Designing an antibody Fv against Mlr4654

The target is the Mlr4654 protein from Hyphomicrobiales, or possibly one domain of it. Its site combines short strands with loops that carry several acidic residues.

Target sequence: MPISYSLPAKRRAAAFIVSAMAGLFAGQALADDVTFIMKNSHENAVEVELYSQDRKHVWPGGNEVYYLDDGDSKQIKLSCQQGETICYGAWVSGDKQTYWGTGPNNKDSCEDCCYTCEGGETEEINLVE

Starting Fv: VH: QVQLVQSGAEVKKPGASVKVSCKGSGYTLTRGAMHWVRQAPGQRLEWIGEIKHVWDITKYNQKFKGRVTLTVDISASTAYMELSSLRSEDTAVYYCARSPTWAFPGIWGQGTLVTVSS VL: DVVMTQSPLSLPVTPGEPASISCRSSQSLLRRDGNNRLNWYLQKPGQSPQLLIYGVSKRASGVPDRFSGSGSGTDFTLKISRVEAEDVGVYYCMQSFGYPRTFGQGTKVEIK

Modelled complex:
């Protein structure tokens, strides 16, 4: 267990710093978030899902999608497990053969469509023709 | 250090099956895809298929569809490739390899020689 | 299936000199995300293949910067700016654009 102190002052709060980190090494998951910045620059509407690579989990889930009309931008904030790898899949509404990232249902592997759940925002992911 | 350690060489008769194992750390088996690739003597690398275990997604080279099965046993930290109805032209070194789609690029097992002879 | 064609198939080189390997695909490898799905591997004598370059030009971890990749669409090139003795082996291009994934024939680089 790494020691962690960061203080010239003695505080009761310092006594609790270590316990959360032990969970990551013992398989416990800590909550965190990540925000996907998505822009649809395609001429047709696009449907988006996000897929965990560490567990079988989909955002938004429930057979729903995030929907971006042509020209739309969305900030999609995900509640996730800290350190979790999350990849986007996007496709033209009504045409799953025209896709970006993993495509529908995490079907394809991609090198540049995945992000770590560690807070903050992605760069703008621009879905172009 | 992440490693993929494969089972040892096998000699099989035509018509038999072979099951090659590929053991890694548990974390290496749950992210991305595990690929299987073979190389017959003096020939190019040939992709057999891939498995994304977490998503129950498996893709096979159509050349092998019906004869090959890819599985993962998470509790044993081991991926498997089973090839049935073996022929002499299946003689090759069989490799497991992690997908290059993650921060763990290009990790390959040491290879498993499968020899099919009468 | 996407056919990958390499040239030359045999490339004897003098240490310290540059080397260049061409790879051509039977169809464009450019995906809608702007990335070409083309990768390079090296198989040194007696070893498993190792990833050198992915996404045309991105070096894998630990790969020296004397290796560089370029190209787009159907025509791709791997360059070694100054060949060293440890660079001998068979180089393969591989497409990850479609299924099945396919490799080129290989280019055997050896010291002359």
């Amino acid at each position: 267990m790494p020691i962690s102190y960061s203080l010239p002052a003695k505080r009761r709060a310092a006594a609790f710093i270590v316990s959360a980190m032990a969970g990551l090494f013992a398989g416990q998951a800590l909550a965190d978030d990540v925000t996907f910045i998505m822009k649809n620059s395609h001429e047709n509407a696009v449907e988006v899902e996000l897929y965990s690579q560490d567990r079988k989990h989909v955002w938004p889930g429930g057979n729903e999608v995030y929907y971006l009309d042509d020209g739309d931008s969305k900030q999609i904030k995900l509640s996730c497990q800290q350190g979790e790898t999350i990849c986007y899949g996007a496709w033209v509404s009504g045409d799953k053969q025209t896709y970006w990232g993993t495509g529908p249902n995490n079907k394809d592997s991609c090198e540049d469509c995945c992000y770590t759940c560690e807070g903050g925002e992605t760069e703008e992911i621009n879905l172009v023709e | 250090q992440v490693q993929l350690v494969q089972s040892g060489a096998e000699v099989k008769k035509p018509g038999a099956s072979v099951k090659v194992s590929c053991k890694g750390s548990g974390y290496t088996l749950t992210r991305g895809a595990m690929h299987w690739v073979r190389q017959a003597p003096g020939q190019r690398l040939e992709w057999i298929g891939e498995i994304k275990h977490v998503w129950d997604i498996t893709k096979y080279n159509q050349k092998f569809k019906g004869r090959v099965t890819l599985t993962v046993d998470i509790s044993a930290s081991t991926a498997y490739m089973e090839l049935s109805s073996l022929r002499s032209e299946d003689t090759a070194v069989y490799y497991c390899a992690r997908s290059p789609t993650w921060a763990f690029p290009g990790i390959w097992g040491q290879g498993t020689l499968v020899t099919v002879s009468s | 299936d996407v056919v990958m064609t390499q040239s030359p198939l045999s490339l004897p080189v003098t240490p310290g000199e540059p080397a260049s390997i061409s790879c051509r695909s039977s169809q464009s490898l450019l995906r809608r995300d702007g990335n070409n799905r083309l990768n390079w591997y090296l198989q040194k004598p007696g070893q498993s293949p190792q990833l050198l370059i992915y996404g045309v030009s991105k070096r894998a971890s630990g790969v020296p910067d004397r290796f560089s990749g370029s190209g787009s669409g159907t025509d791709f090139t791997l360059k070694i700016s100054r060949v060293e003795a440890e660079d001998v082996g068979v180089y393969y291009c591989m497409q990850s654009f479609g299924y099945p994934r396919t490799f080129g024939q290989g280019t055997k680089v050896e010291i002359k």

None of these binders has been made or assayed, so all structures and outcomes are computed. HC and LC mark the binder's heavy and light chains, and numbering is sequential along each chain. Each candidate is built from and compared with the baseline, the best design so far.

At the start, HC W55 lies against target Y51, K56, H57, V58 and N106, while HC T101 rests on target S109 to E111. Salt bridges join HC R31 to target D54, HC D56 to target K56, LC R31 and R101 to target D108, and LC K58 to target D112.

1. With K to R at HC position 52, the binder is predicted to hold the target more firmly. The lysine hydrogen-bonds to the backbone of target N106 and D108, whereas arginine bonds to that of N106 and K107. HC K59 and LC Y99 gain hydrogen bonds to the same loop, though LC R101 loses its salt bridge. Arginine's broader array of donors may suit this backbone. This candidate becomes the baseline.

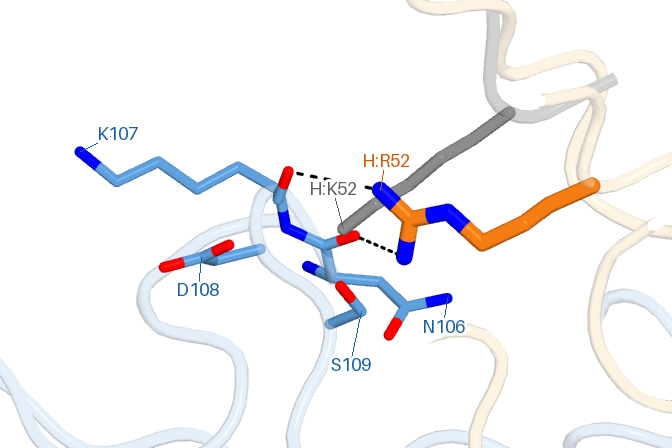
K to R at HC position 52 beside target N106 to S109, with the old side chain gray, the new one orange and target residues blue. Dashes in these pictures mark polar contacts in a single prediction; only those that persist from model to model count as bonds in the text.

2. If T to N at HC position 101, W to K at HC position 102 and R to G at LC position 32 go ahead, the baseline is expected to remain the better binder. HC N101 only grazes target C110 to D112, and HC K102 replaces none of tryptophan's packing on target Q53, C87 and S109. LC G32 trades packing on target W100 for a backbone hydrogen bond with V128. Lost packing may explain the decline, but no single substitution can be blamed.

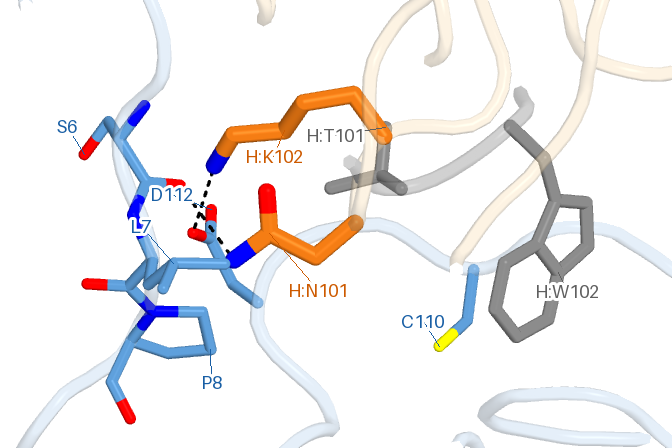
The substitutions to HC N101 and K102 near target S6 to P8, C110 and D112, with the old binder laid onto the new pose.

3. Model output for S to F at HC position 99, L to S at LC position 30 and D to N at LC position 33: greatly improved binding. Direct contacts explain little, since HC F99 merely brushes target E111, LC N33 brushes target W100, and LC position 30 stays out of steady contact. The pose shifts, however: LC R37 and R101 gain salt bridges to target D108, and HC W102 leaves its former partners. Removing a negative charge near an acidic site may also help. All three substitutions carry forward.

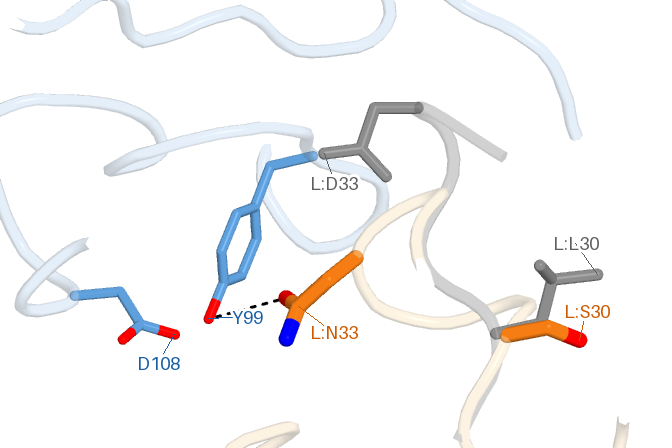
The substitutions to LC N33 and S30 with target Y99 and D108, the old binder overlaid on the new pose.

4. For the variant with A to T at HC position 103 and Y to F at LC position 99, predicted affinity decreases. HC T103 loses alanine's faint contact with target Y5. LC F99 still lies against target D108 but gives up tyrosine's hydrogen bonds to S109. The missing hydroxyl is a plausible cause, although its effect is not isolated.

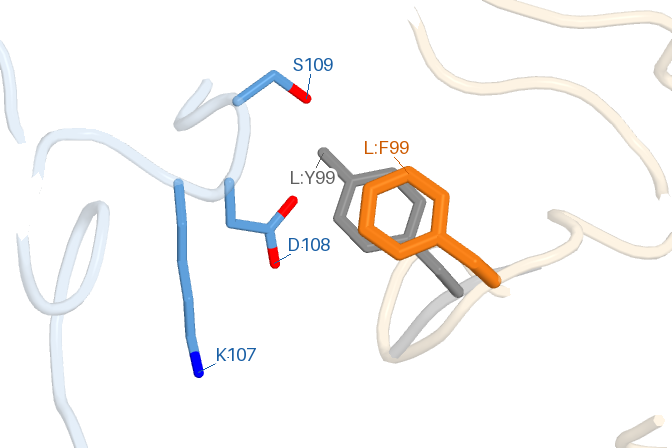
Y to F at LC position 99 beside target K107, D108 and S109.

5. Swapping in Y to F at HC position 27, Y to H at LC position 54 and Y to F at LC position 99 is predicted to leave a weaker binder. HC position 27 has no lasting contact either way, and LC position 54 moves from target I3 to E111. LC F99 again loses the bonds to target S109, while HC E50 ends up near the like charge of target D108. Two declines sharing the phenylalanine strengthen the case for tyrosine.

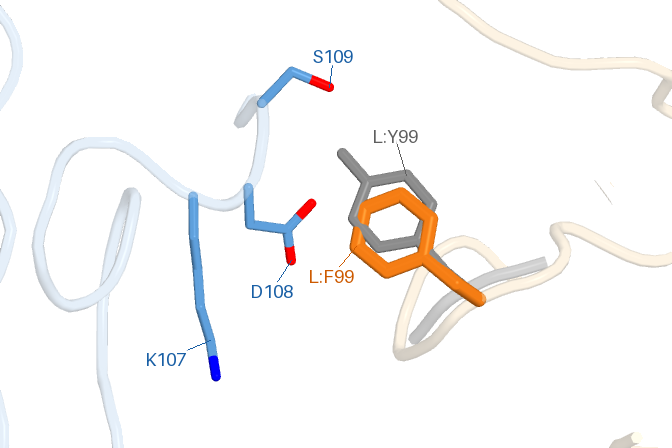
Target K107 to S109 around Y to F at LC position 99.

6. The short version for W to Q at HC position 102 and R to K at LC position 37: likely no change in computed binding. HC Q102 exchanges packing on target C114 to T116 for contacts with S6, E111 and D112. LC K37 forms a salt bridge to target D112, replacing arginine's links to D108 and the G101 backbone. Gains and losses may cancel, and the baseline stays.

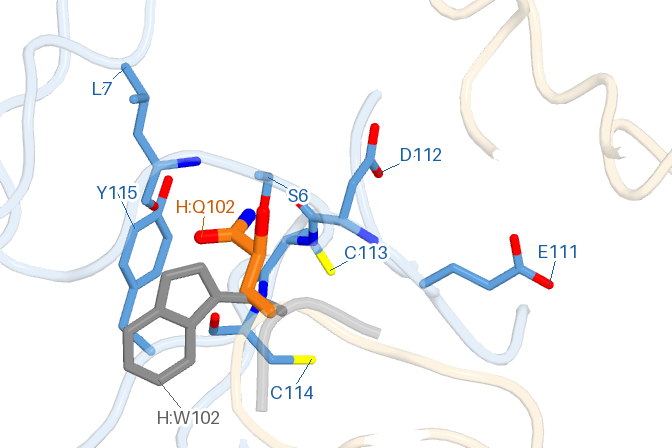
W to Q at HC position 102 among target S6, L7 and E111 to Y115.

7. With W to K at HC position 102 alone, the modelled binder grips the target more tightly. Lysine keeps the contact with target Y115, drops those with C114 and T116, and adds a salt bridge to E123. It found no steady partner in candidate 2, so the intervening pose shift probably brings this acid within reach. The baseline now includes HC K102.

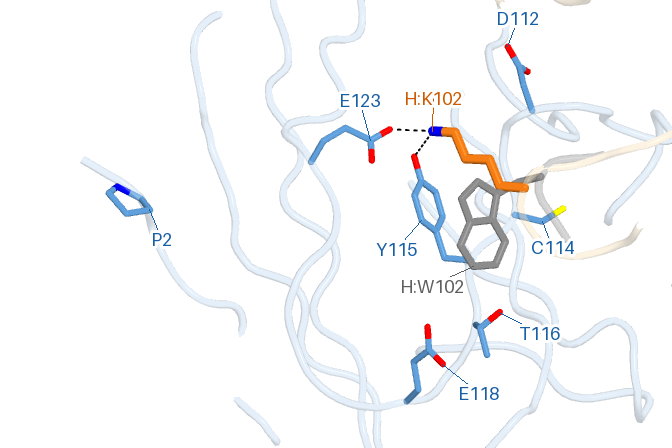
W to K at HC position 102, with target residues including D112, Y115 and E123.

8. If R to Y at LC position 32 goes ahead, the baseline is expected to be matched as a binder. Arginine only skims target T98 and Y99, while tyrosine settles against T98. This extra packing appears to add little, and the substitution is not kept.

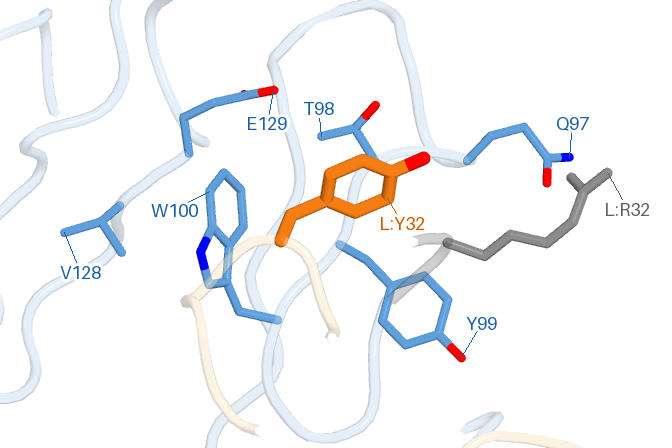
R to Y at LC position 32 near target Q97 to W100, V128 and E129, with the old binder laid onto the new pose.

9. Model output for R to G at LC position 32: unaltered binding. Arginine's glancing contacts give way to a hydrogen bond from the glycine backbone to target W100. The side chain seems dispensable here, and the baseline is unchanged.

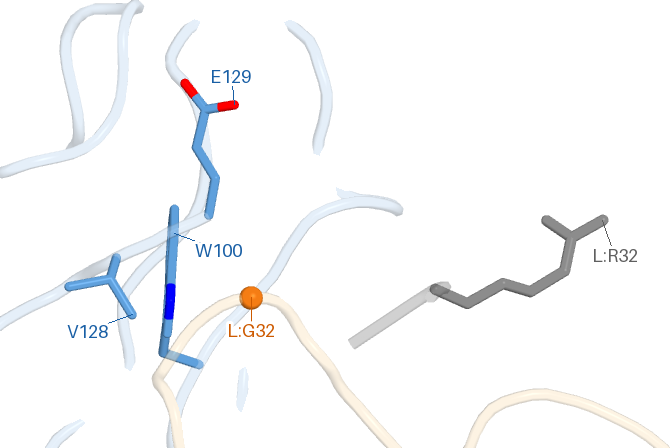
R to G at LC position 32 near target W100, V128 and E129, the old binder overlaid on the new pose.

10. The predicted affinity of the variant with G to R at LC position 34 is maintained. Glycine lightly touches target W100 and V128, whereas arginine bonds to the backbone of target Q97 and leans on Y99. The added contacts bring no evident benefit, so glycine stays.

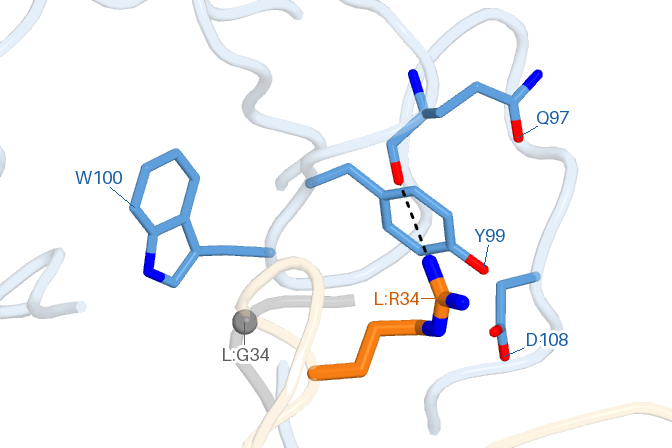
G to R at LC position 34 with target Q97, Y99, W100 and D108.

11. Swapping in T to N at HC position 101 and R to G at LC position 32 is predicted to give a stronger binder. Where threonine simply rests on target E111, HC N101 hydrogen-bonds to the backbone of target C110, D112, C113 and C114. HC K102 gains a salt bridge to target D112, and HC A103 a backbone bond with target C114. LC G32 only grazes target H42 and E129 and was neutral alone, so the asparagine amide probably supplies the gain. Both carry forward. The baseline now holds all the substitutions of candidate 2, suggesting that their value depends on the changes in candidate 3.

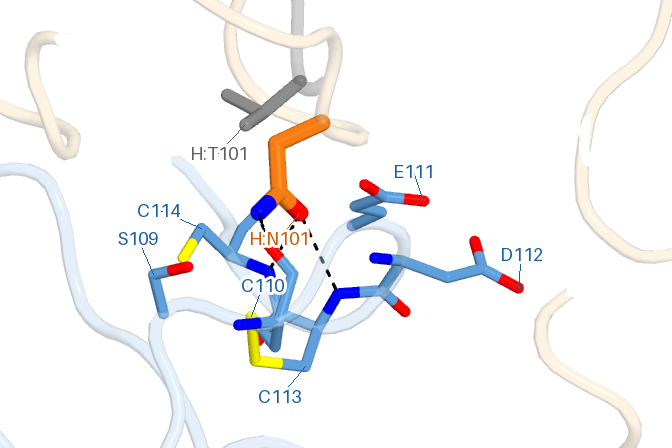
T to N at HC position 101 along target S109 to C114.

12. The short version for R to E at HC position 31, V to E at HC position 54 and R to H at LC position 101: much worse predicted binding. HC E31 turns a salt bridge with target D54 into a meeting of like charges, and HC E54 sits against that same aspartate. LC H101 loses arginine's bonds to target D108 and S109. The pose shifts, and HC N101 loses backbone bonds. Charge mismatch is a reasonable inference, though the three effects cannot be separated.

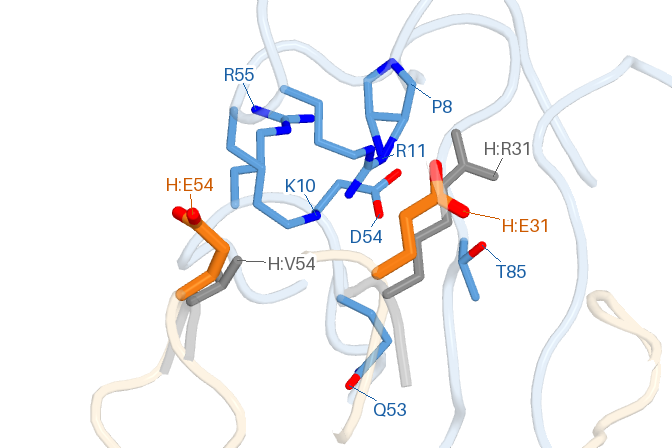
The substitutions to HC E31 and E54, with target residues including Q53, D54, R55 and T85.

13. With R to H at HC position 31, the binder is predicted to hold the target just as firmly. Histidine replaces the salt bridge to target D54 and the backbone bond to G83 with hydrogen bonds to D54 and T85. HC T30 also engages target D54. Hydrogen bonding apparently can stand in for the charge pair, but the baseline keeps arginine.

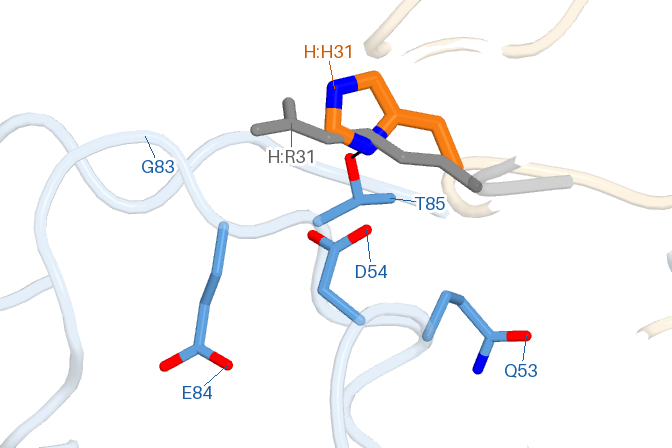
R to H at HC position 31 beside target Q53, D54 and G83 to T85.

14. If A to D at HC position 103 goes ahead, the baseline is expected to be the better binder. Alanine nestles against target C114 and Y115, pairing backbones with C114. Aspartate instead bonds to target T116 and approaches the negative charge of E118, while HC N101 loses part of its hold. The larger, acidic side chain seems to disturb the fit of the neighbouring loop residues.

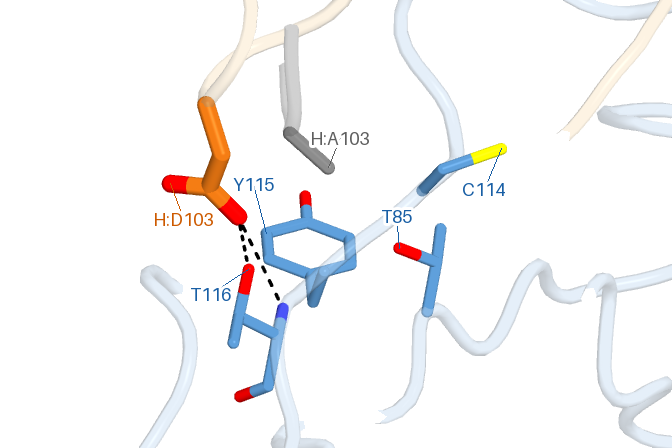
A to D at HC position 103 near target T85 and C114 to T116.

15. Model output for K to H at HC position 102 and R to W at LC position 101: impaired binding. HC H102 retains packing and adds backbone bonds, but loses the salt bridges to target D112 and E123. LC W101 lies against target S109 and E111 without bridging to D108. The new contacts probably cannot make up for the lost charge pairs, and neither substitution is kept.

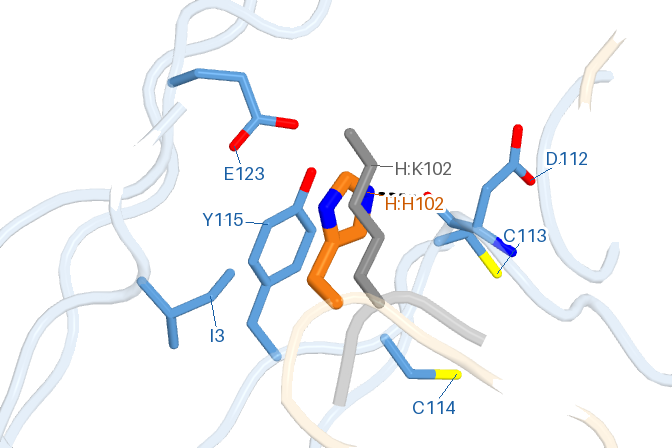
K to H at HC position 102 with target I3, D112 to Y115 and E123.

16. For the variant with K to R at LC position 58, computed affinity is maintained. Either residue forms a salt bridge with target D112, suggesting that both positive side chains serve. LC N33 loses its packing on target E129 at no apparent cost. Lysine stays.

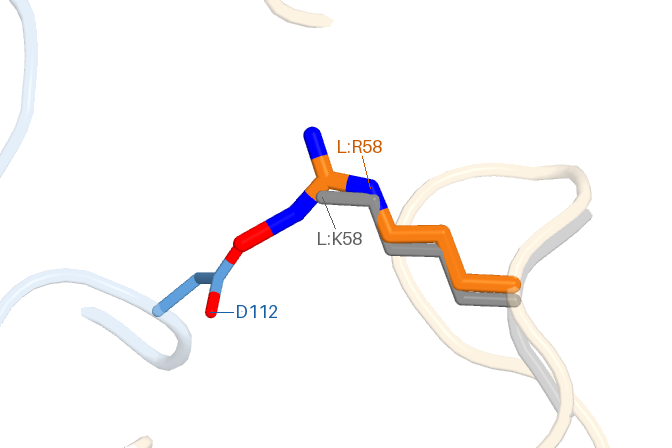
K to R at LC position 58 beside target D112.

The best design is candidate 11, which has a confidently modelled interface and is predicted to bind far better than the start. It carries HC R52, F99, N101 and K102, together with LC S30, G32 and N33.

Final Fv: VH: QVQLVQSGAEVKKPGASVKVSCKGSGYTLTRGAMHWVRQAPGQRLEWIGEIRHVWDITKYNQKFKGRVTLTVDISASTAYMELSSLRSEDTAVYYCARFPNKAFPGIWGQGTLVTVSS VL: DVVMTQSPLSLPVTPGEPASISCRSSQSLSRGNGNNRLNWYLQKPGQSPQLLIYGVSKRASGVPDRFSGSGSGTDFTLKISRVEAEDVGVYYCMQSFGYPRTFGQGTKVEIK

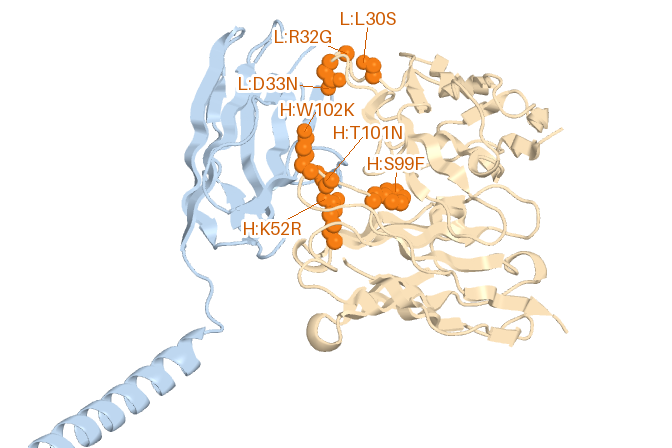
The final complex, with the target pale blue, the binder pale orange and side chains that differ from the start as orange spheres.

The predictions favor a binder that meets target N106 to C114 with positive charges and hydrogen bonds. Arginine at HC position 52 and asparagine at HC position 101 engage its backbone, LC R37 and R101 pair with target D108, and LC Y99 bonds to target S109. In the final pose, lysine at HC position 102 reaches target D112 and E123, and a small alanine at HC position 103 fits against target C114. That pose follows the joint arrival of HC F99, LC S30 and LC N33, which are best kept together.

Elsewhere, target D54 accepts arginine or histidine at HC position 31, and target D112 accepts lysine or arginine at LC position 58. HC W55 and D56 supply aromatic packing and a salt bridge around target K56, although neither is varied. LC positions 32 and 34 tolerate very different side chains. The predictions disfavor new acids near target D54 or at HC position 103, aromatic replacements for the basic pair HC K102 and LC R101, and probably removal of the LC Y99 hydroxyl.